# Fitting a nanobody to a DUF1934 domain

A surface that mixes oily side chains with charged ones poses a double problem: a binder must cover the nonpolar patches without stripping water from polar groups it cannot pair. The target here, a DUF1934 domain-containing protein from Bacillota, presented such a surface across its strands and loops. All structures and binding outcomes below were computed, not measured.

Target sequence: MTKDVLVTVRGLQMTPDGDDTIEVTTTGKYYEKDGKRYLFYDEIGDDTNLIVKNSIQITEEHVSVSKKGLINAQMNFEKENKLVSVYETPYGQMEMGVYTTGICIDERDDFLELKLEYLLEINNQHVSDSEILLQIRPQTN

Starting nanobody (VHH): QVQLVESGGGLVQAGGSLRLSCAASGFRLSSADVYWYRQAPGKEREWVAAIFSINGRIEYADSVKGRFTISRDNAKNTVYLQMNSLKPEDTAVYYCYVFRFLSYWGQGTQVTVSA

Modelled complex:
Amino acid sequence: MTKDVLVTVRGLQMTPDGDDTIEVTTTGKYYEKDGKRYLFYDEIGDDTNLIVKNSIQITEEHVSVSKKGLINAQMNFEKENKLVSVYETPYGQMEMGVYTTGICIDERDDFLELKLEYLLEINNQHVSDSEILLQIRPQTN
Amino acid sequence: QVQLVESGGGLVQAGGSLRLSCAASGFRLSSADVYWYRQAPGKEREWVAAIFSINGRIEYADSVKGRFTISRDNAKNTVYLQMNSLKPEDTAVYYCYVFRFLSYWGQGTQVTVSA
Repeated sequence: MTKDVLVTVRGLQMTPDGDDTIEVTTTGKYYEKDGKRYLFYDEIGDDTNLIVKNSIQITEEHVSVSKKGLINAQMNFEKENKLVSVYETPYGQMEMGVYTTGICIDERDDFLELKLEYLLEINNQHVSDSEILLQIRPQTN
Repeated sequence: QVQLVESGGGLVQAGGSLRLSCAASGFRLSSADVYWYRQAPGKEREWVAAIFSINGRIEYADSVKGRFTISRDNAKNTVYLQMNSLKPEDTAVYYCYVFRFLSYWGQGTQVTVSA
């Protein structure tokens, strides 16, 4: 069953120049089917024609993120593995290595939290240590 | 909360120069990819330049290469687009787009190049 949810997405990125966190809370759709969790939400700019549509599939072993918009991306996370993610940018297709060091799911009655910890590589060069925190709760307060 | 503010647009004659600014608050621009896009009336949005902030890579669209320069001032948390040798076909609203897992857009700044 599809549910209306509030989605909080927090991205932490750690680099030699310093750590930085960004966060957004938005609305989305959530459902579970056949032991898999699905989340959909949009990133919308001030111009409503600027939309990035997110589709996230979550299991305990694997998370996939599909982004469609000005940047198209497919990111794949598998615990203790390096998978190739593909970004379609205006200046060409770019492959990124995503080595996932942690996938943690904390589920309560009206709350789901996903924490992804990973190392990011571009052209075989280390770029960042990263964390994505995803919190999902019913849209009713 | 992330905010992006573009500025520096205006009216300029062909051959002239302008410098656009994209000032950010709520996060460090050095931690994200920053793109300049433009949209002319009746046309699709067009990528212009990018700075891939994590590794410092810079890319330009062929139509502006050699005329436009993207740069970043980390102390001011601002990305610039220096536009030289401007042509009437550069007339557009210019947008700053920031990508780091999440995407952010500014409101745009109008650049008008008269013949």

Residues are numbered sequentially along each chain, not by an antibody scheme. Every edit was made to the binder, building on the best design so far.

## The CDR3 loop

With F101E, the binder was predicted to hold the target far more firmly. The phenylalanine had rested against the target's V9, V65, K67, M75 and I132. Glutamate kept I132 and the backbone hydrogen bond to K67, and reached G11. Perhaps the ring had fitted awkwardly, but the contacts alone did not explain so large a gain. The edit was carried forward.

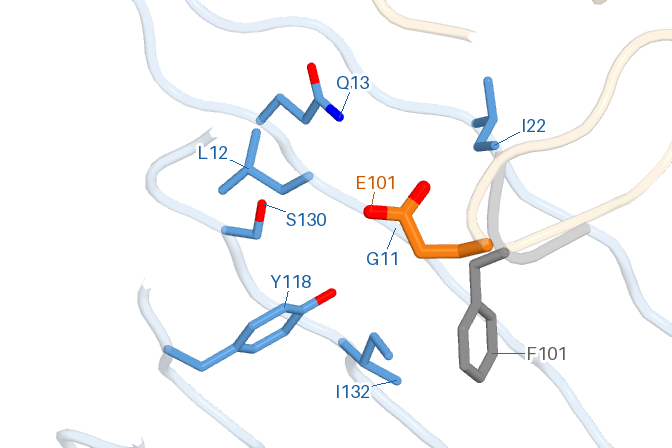
F101E near the target's G11, Q13 and I132, with the old side chain gray, the new one orange and target residues blue. In every panel, a dashed line is a polar contact in that particular model; the text goes by what most predictions agree on, which may be fewer bonds.

In terms of predicted binding, Y97F/R100F/S103N was a long step backward from the best design so far. The binder's Y97 had contacted the target's L70 and I71, and its S103 had bonded to E43. Its R100 had formed a salt bridge with the target's D20, hydrogen-bonded to the G11 and D20 backbone, and lain against Q13 and I22. The variant could not be placed reliably, leaving the individual effects unknown.

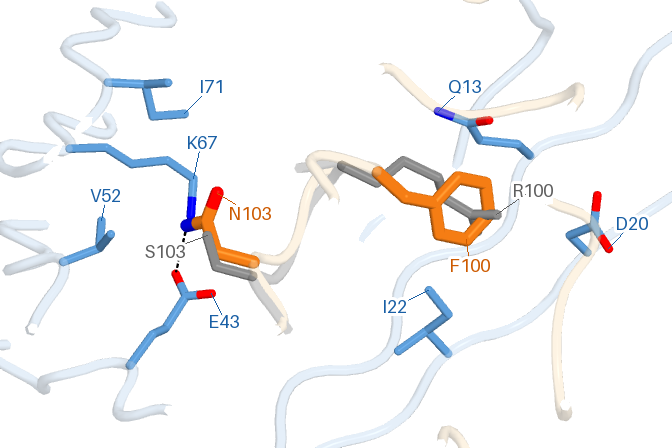
R100F and S103N with the target's Q13, D20, I22 and E43.

## CDR1 and CDR3 around the target's D20 and I22

Against the target, the F27L form was predicted to perform worse than the best design so far. Both side chains touched the target's I22, while distant contacts around its Y91 shifted. A flat ring may have supported CDR1 better, though the contacts did not settle this.

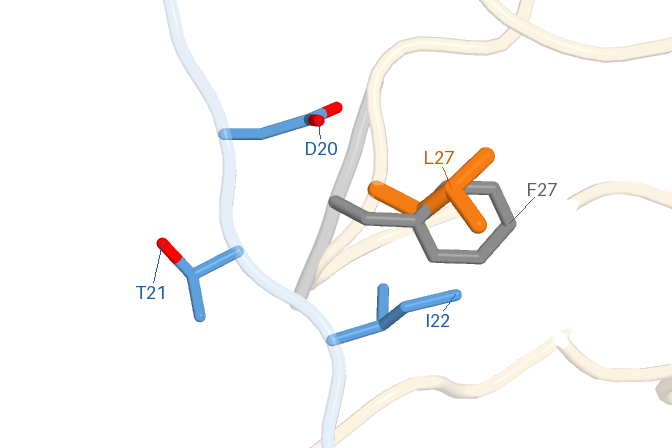
F27L beside the target's D20, T21 and I22.

R28K/Y35L/L102T appeared to hurt modelled binding severely. The binder's K28 lacked arginine's salt bridge to the target's D20, its L35 lost the target's Y91, and its T102 kept V9 and V24 but no longer reached I22 or E23. Any of these losses could have contributed.

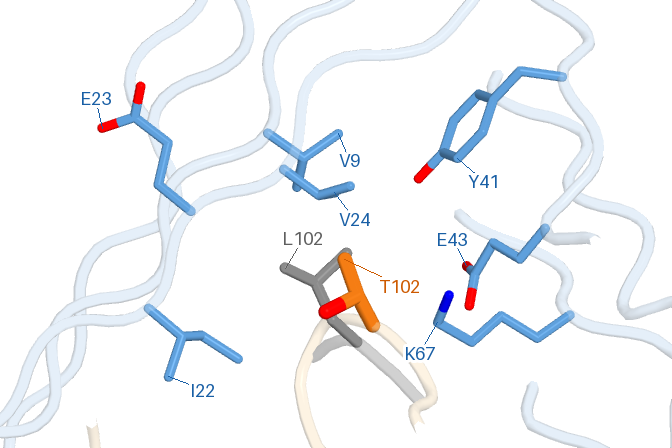
L102T among the target's V9, I22, E23 and V24.

Y104G weakened predicted binding. Tyrosine had leaned on the target's I22, whereas glycine made no lasting contact. Removing the ring probably uncovered nonpolar surface and may have loosened the loop.

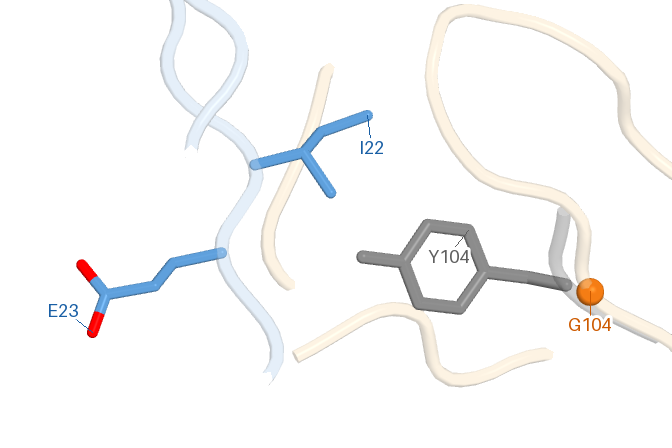
Y104G next to the target's I22 and E23.

With R100I, the binder was expected to hold the target far less firmly, and no dependable binding arrangement emerged. Isoleucine could supply neither arginine's charge for the target's D20 nor its hydrogen bonds to the backbone. This single edit suggested that those interactions anchored the loop.

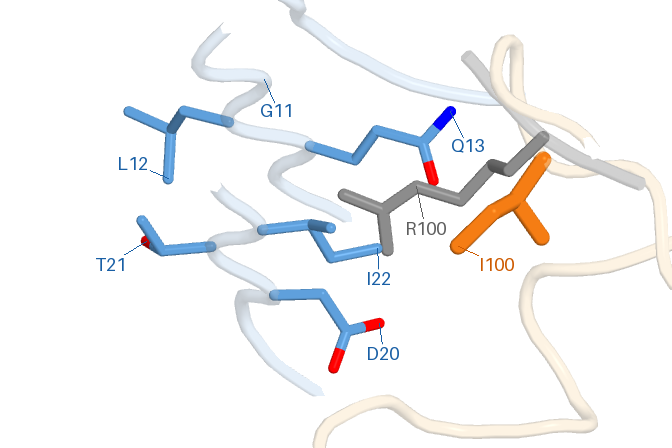
R100I with the target's G11, Q13, D20 and I22.

For computed binding, S31E was a step backward. Serine had hydrogen-bonded to the target's D20, while glutamate lay against T15 instead. Replacing a hydrogen-bond donor with a negative charge near an aspartate was the likely cost.

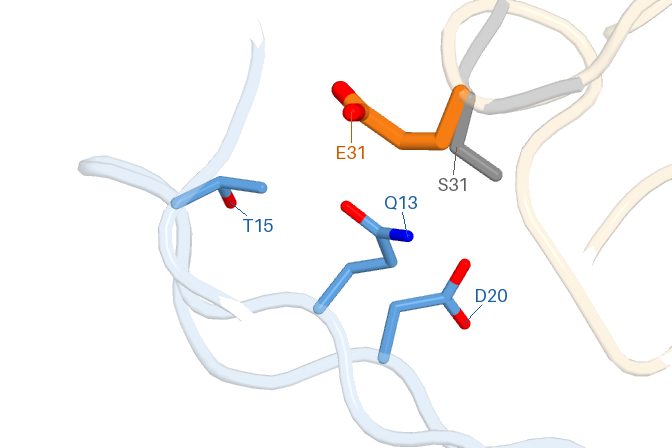
S31E near the target's Q13, T15 and D20.

The R100K form performed far worse in the predictions than the best design so far. Lysine kept the salt bridge to the target's D20 and bonded to Q13, but lost the G11 and D20 backbone bonds and the contact with I22. Charge alone was apparently insufficient: arginine's flat guanidinium group can donate hydrogen bonds over a wider span.

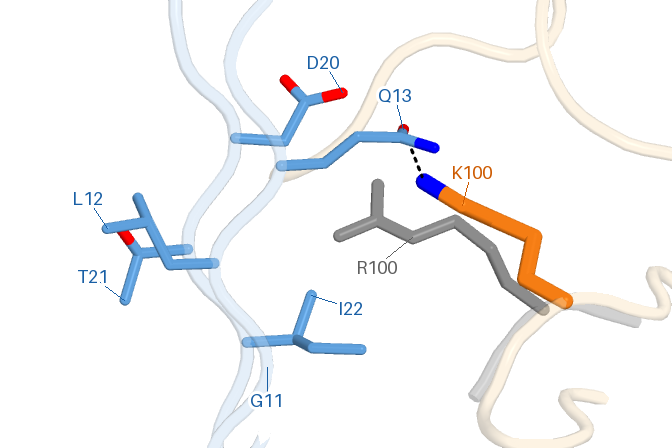
R100K with the target's G11, Q13, D20 and I22.

G26V seemed to hurt predicted binding badly. Glycine had only grazed the target's D20 and T21, and valine only grazed T21, but the binder's nearby R28 stopped packing against D20. A branched side chain may have distorted the start of CDR1.

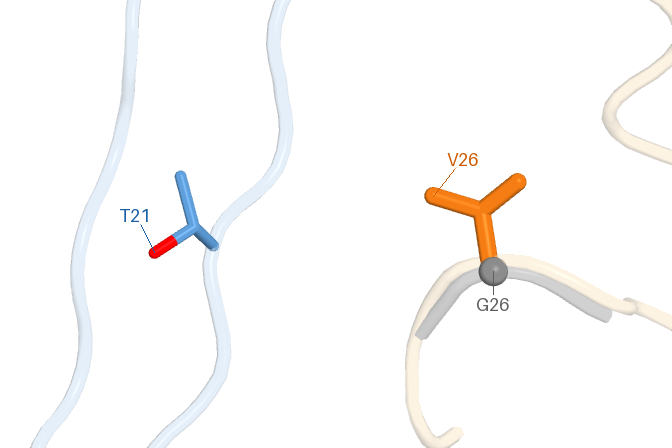
G26V beside the target's T21.

Y104F strengthened predicted binding and was carried forward. The ring still rested on the target's I22, now without its hydroxyl. Together with the glycine variant, this suggested that the position benefited from a nonpolar ring, although contacts also shifted elsewhere.

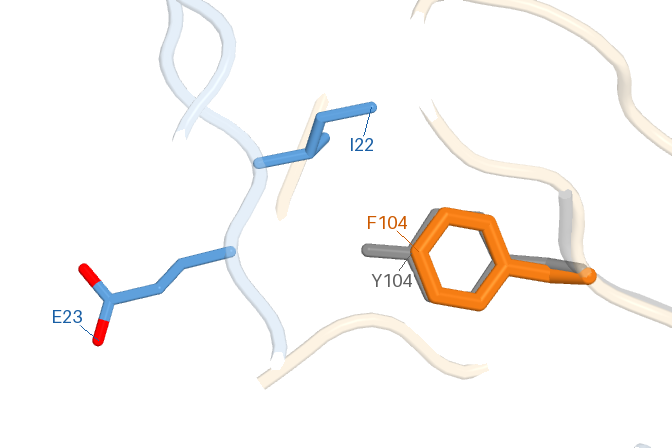
Y104F next to the target's I22 and E23.

## CDR2 and the target's Y91 and Q125

With F52I/N55R/E59Y, the binder was predicted to hold the target more firmly. Its residue 52 moved from the target's M94 to Y91, and its Y59 stayed against Y91 without glutamate's hydrogen bond. The binder's Y35 and A50 also met that ring. Its R55 lost asparagine's bond to the target's Q125, which the binder's R57 took up. A more nonpolar cradle for Y91 may have helped, but no edit could be credited alone. All three were kept.

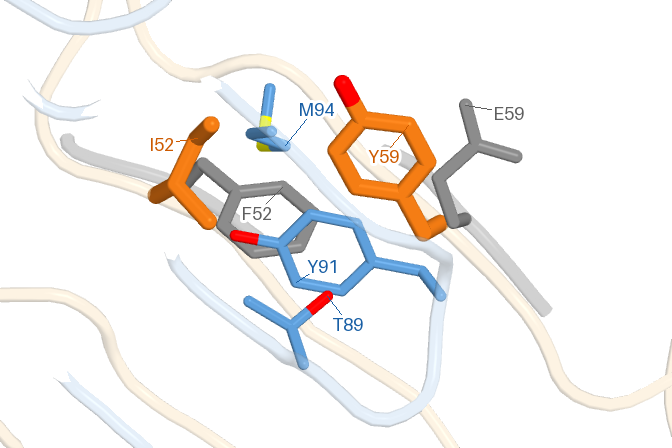
F52I and E59Y around the target's T89, Y91 and M94.

In terms of predicted binding, R57K was neither a clear gain nor a clear loss, and it was not kept. Arginine's hydrogen bond to the target's Q125 disappeared with nothing in its place, suggesting that this bond contributed little.

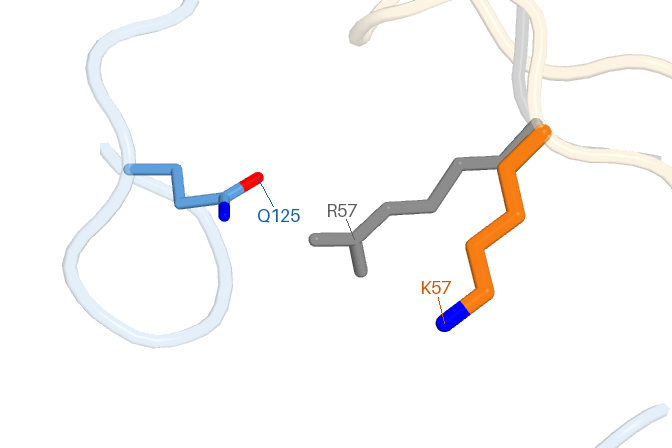
R57K near the target's Q125.

## Across the three loops

The S31L/R57V/R100Y form was predicted to perform far worse than the best design so far. The binder's L31 touched the target's D20 but lost serine's bonds to D20 and Q13, and its V57 lost Q125. Its Y100 still covered the target's Q13 and I22, without the salt bridge or backbone bonds. Earlier single edits made position 100 the leading suspect.

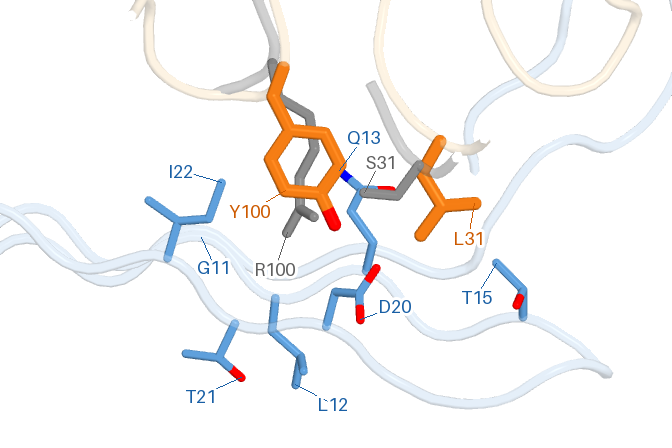
S31L and R100Y with the target's G11, Q13, D20 and I22.

Y59F/F99I/R100D appeared very damaging to modelled binding, and the nanobody settled in a different orientation. Its F59 left the target's Y91 for V86, Y87, E88 and Q93. Its I99 merely brushed the target's N76, where phenylalanine had met K67, I71 and Y87, and its D100 found no stable partner. Repulsion from the target's D20 plausibly disfavored the original orientation.

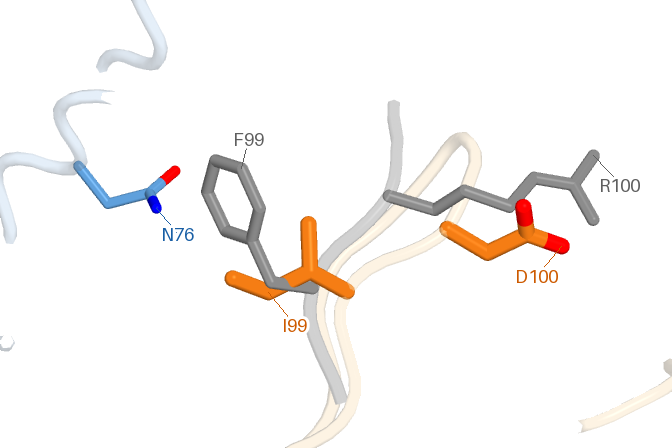
F99I and R100D with the target's N76, showing the old binder laid onto the new pose.

Y35I/Y97H/L102F weakened predicted binding. The binder's I35 lost the target's I71, while its H97 kept I71 and added L70. Its F102 retained the target's V24 but traded V9, I22 and E23 for Y41 and E43. The ring may have been too large for leucine's niche, though its effect was not isolated.

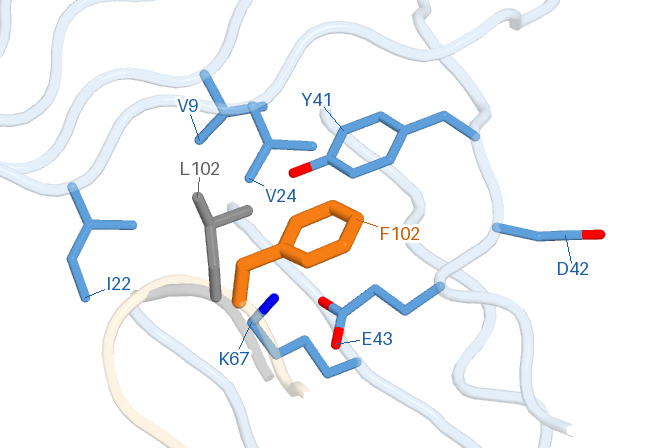
L102F among the target's V9, I22, V24, Y41 and E43.

With S31T/D33E/L102T, the binder was expected to hold the target less firmly. Its T31 kept the hydrogen bond to the target's D20 but lost the backbone bond to Q13, and its longer E33 lost aspartate's bond to the target's Y87. Its T102 again fell short of the target's I22 and E23. These conservative-looking edits shared the blame in unknown proportions.

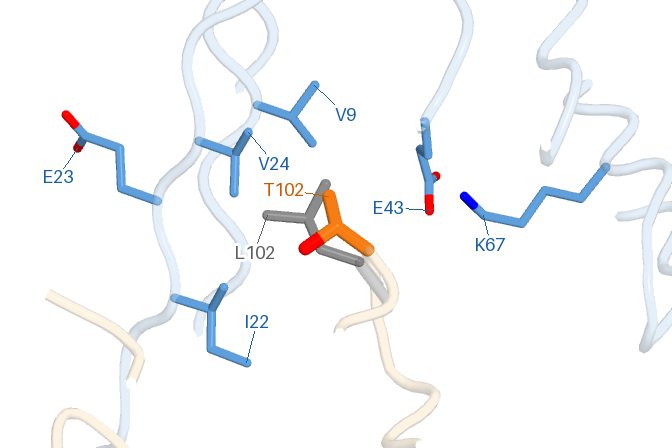
L102T with the target's V9, I22, E23 and V24.

R100K, tried again on the updated design, was a large step backward in predicted binding. Lysine contacted only the target's Q13, this time losing the D20 salt bridge as well as the backbone bonds and I22. The changes elsewhere had apparently not eased the need for arginine.

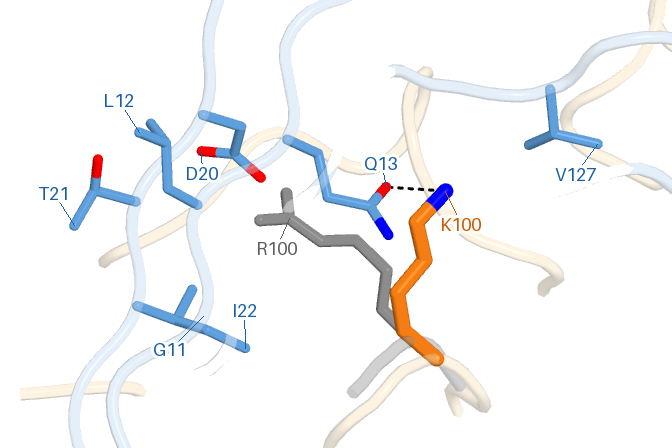
R100K in the updated design, with the target's G11, Q13, D20 and I22.

The G26A form was predicted to perform on a par with the best design so far and was not kept. Glycine had skimmed the target's T21, and alanine skimmed D20 and T21. Since a methyl group was tolerated, valine's trouble probably came from its branching or bulk.

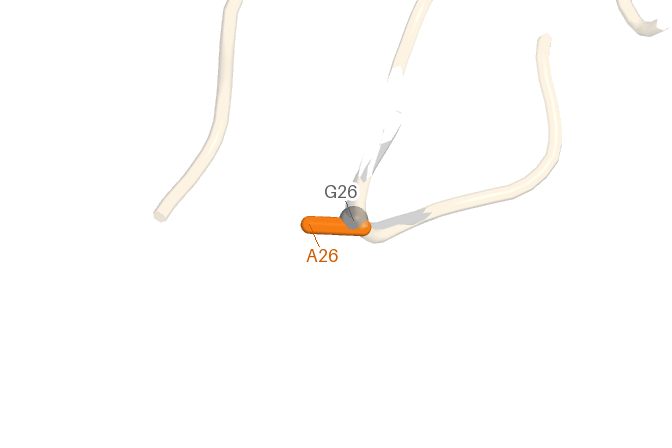
G26A, with no target residue close enough to be drawn.

## The assembled interface

The best design overall carried F52I/N55R/E59Y/F101E/Y104F. It was predicted to bind far better than the starting nanobody, with a confidently modelled interface.

Final sequence: QVQLVESGGGLVQAGGSLRLSCAASGFRLSSADVYWYRQAPGKEREWVAAIISIRGRIYYADSVKGRFTISRDNAKNTVYLQMNSLKPEDTAVYYCYVFRELSFWGQGTQVTVSA

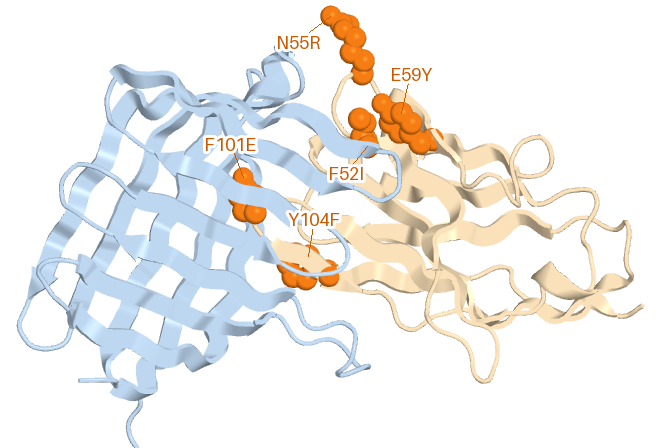
The final complex, with the target pale blue, the binder pale orange and side chains that differ from the start as orange spheres.

The predictions most clearly favored arginine at binder position 100, pairing with the target's D20 and bonding to the G11 and D20 backbone. Every variant that replaced it fared far worse, even with lysine. Beside it, they strongly preferred glutamate to phenylalanine at 101.

Around the target's I22, the predictions favored phenylalanine at binder positions 27 and 104. Leucine at 102 and the rings at 35, 97 and 99 also looked worth keeping, though they were changed only in combinations. The target's Y91 seemed to suit the nonpolar surroundings provided by the binder's I52 and Y59, supported by Y35 and W47, while its Q125 appeared to need no hydrogen bond from position 57.

In CDR1, the predictions favored serine at 31 and glycine or alanine at 26. They argued against acidic side chains facing the target's D20, a branched residue at binder position 26, and smaller side chains covering the target's I22.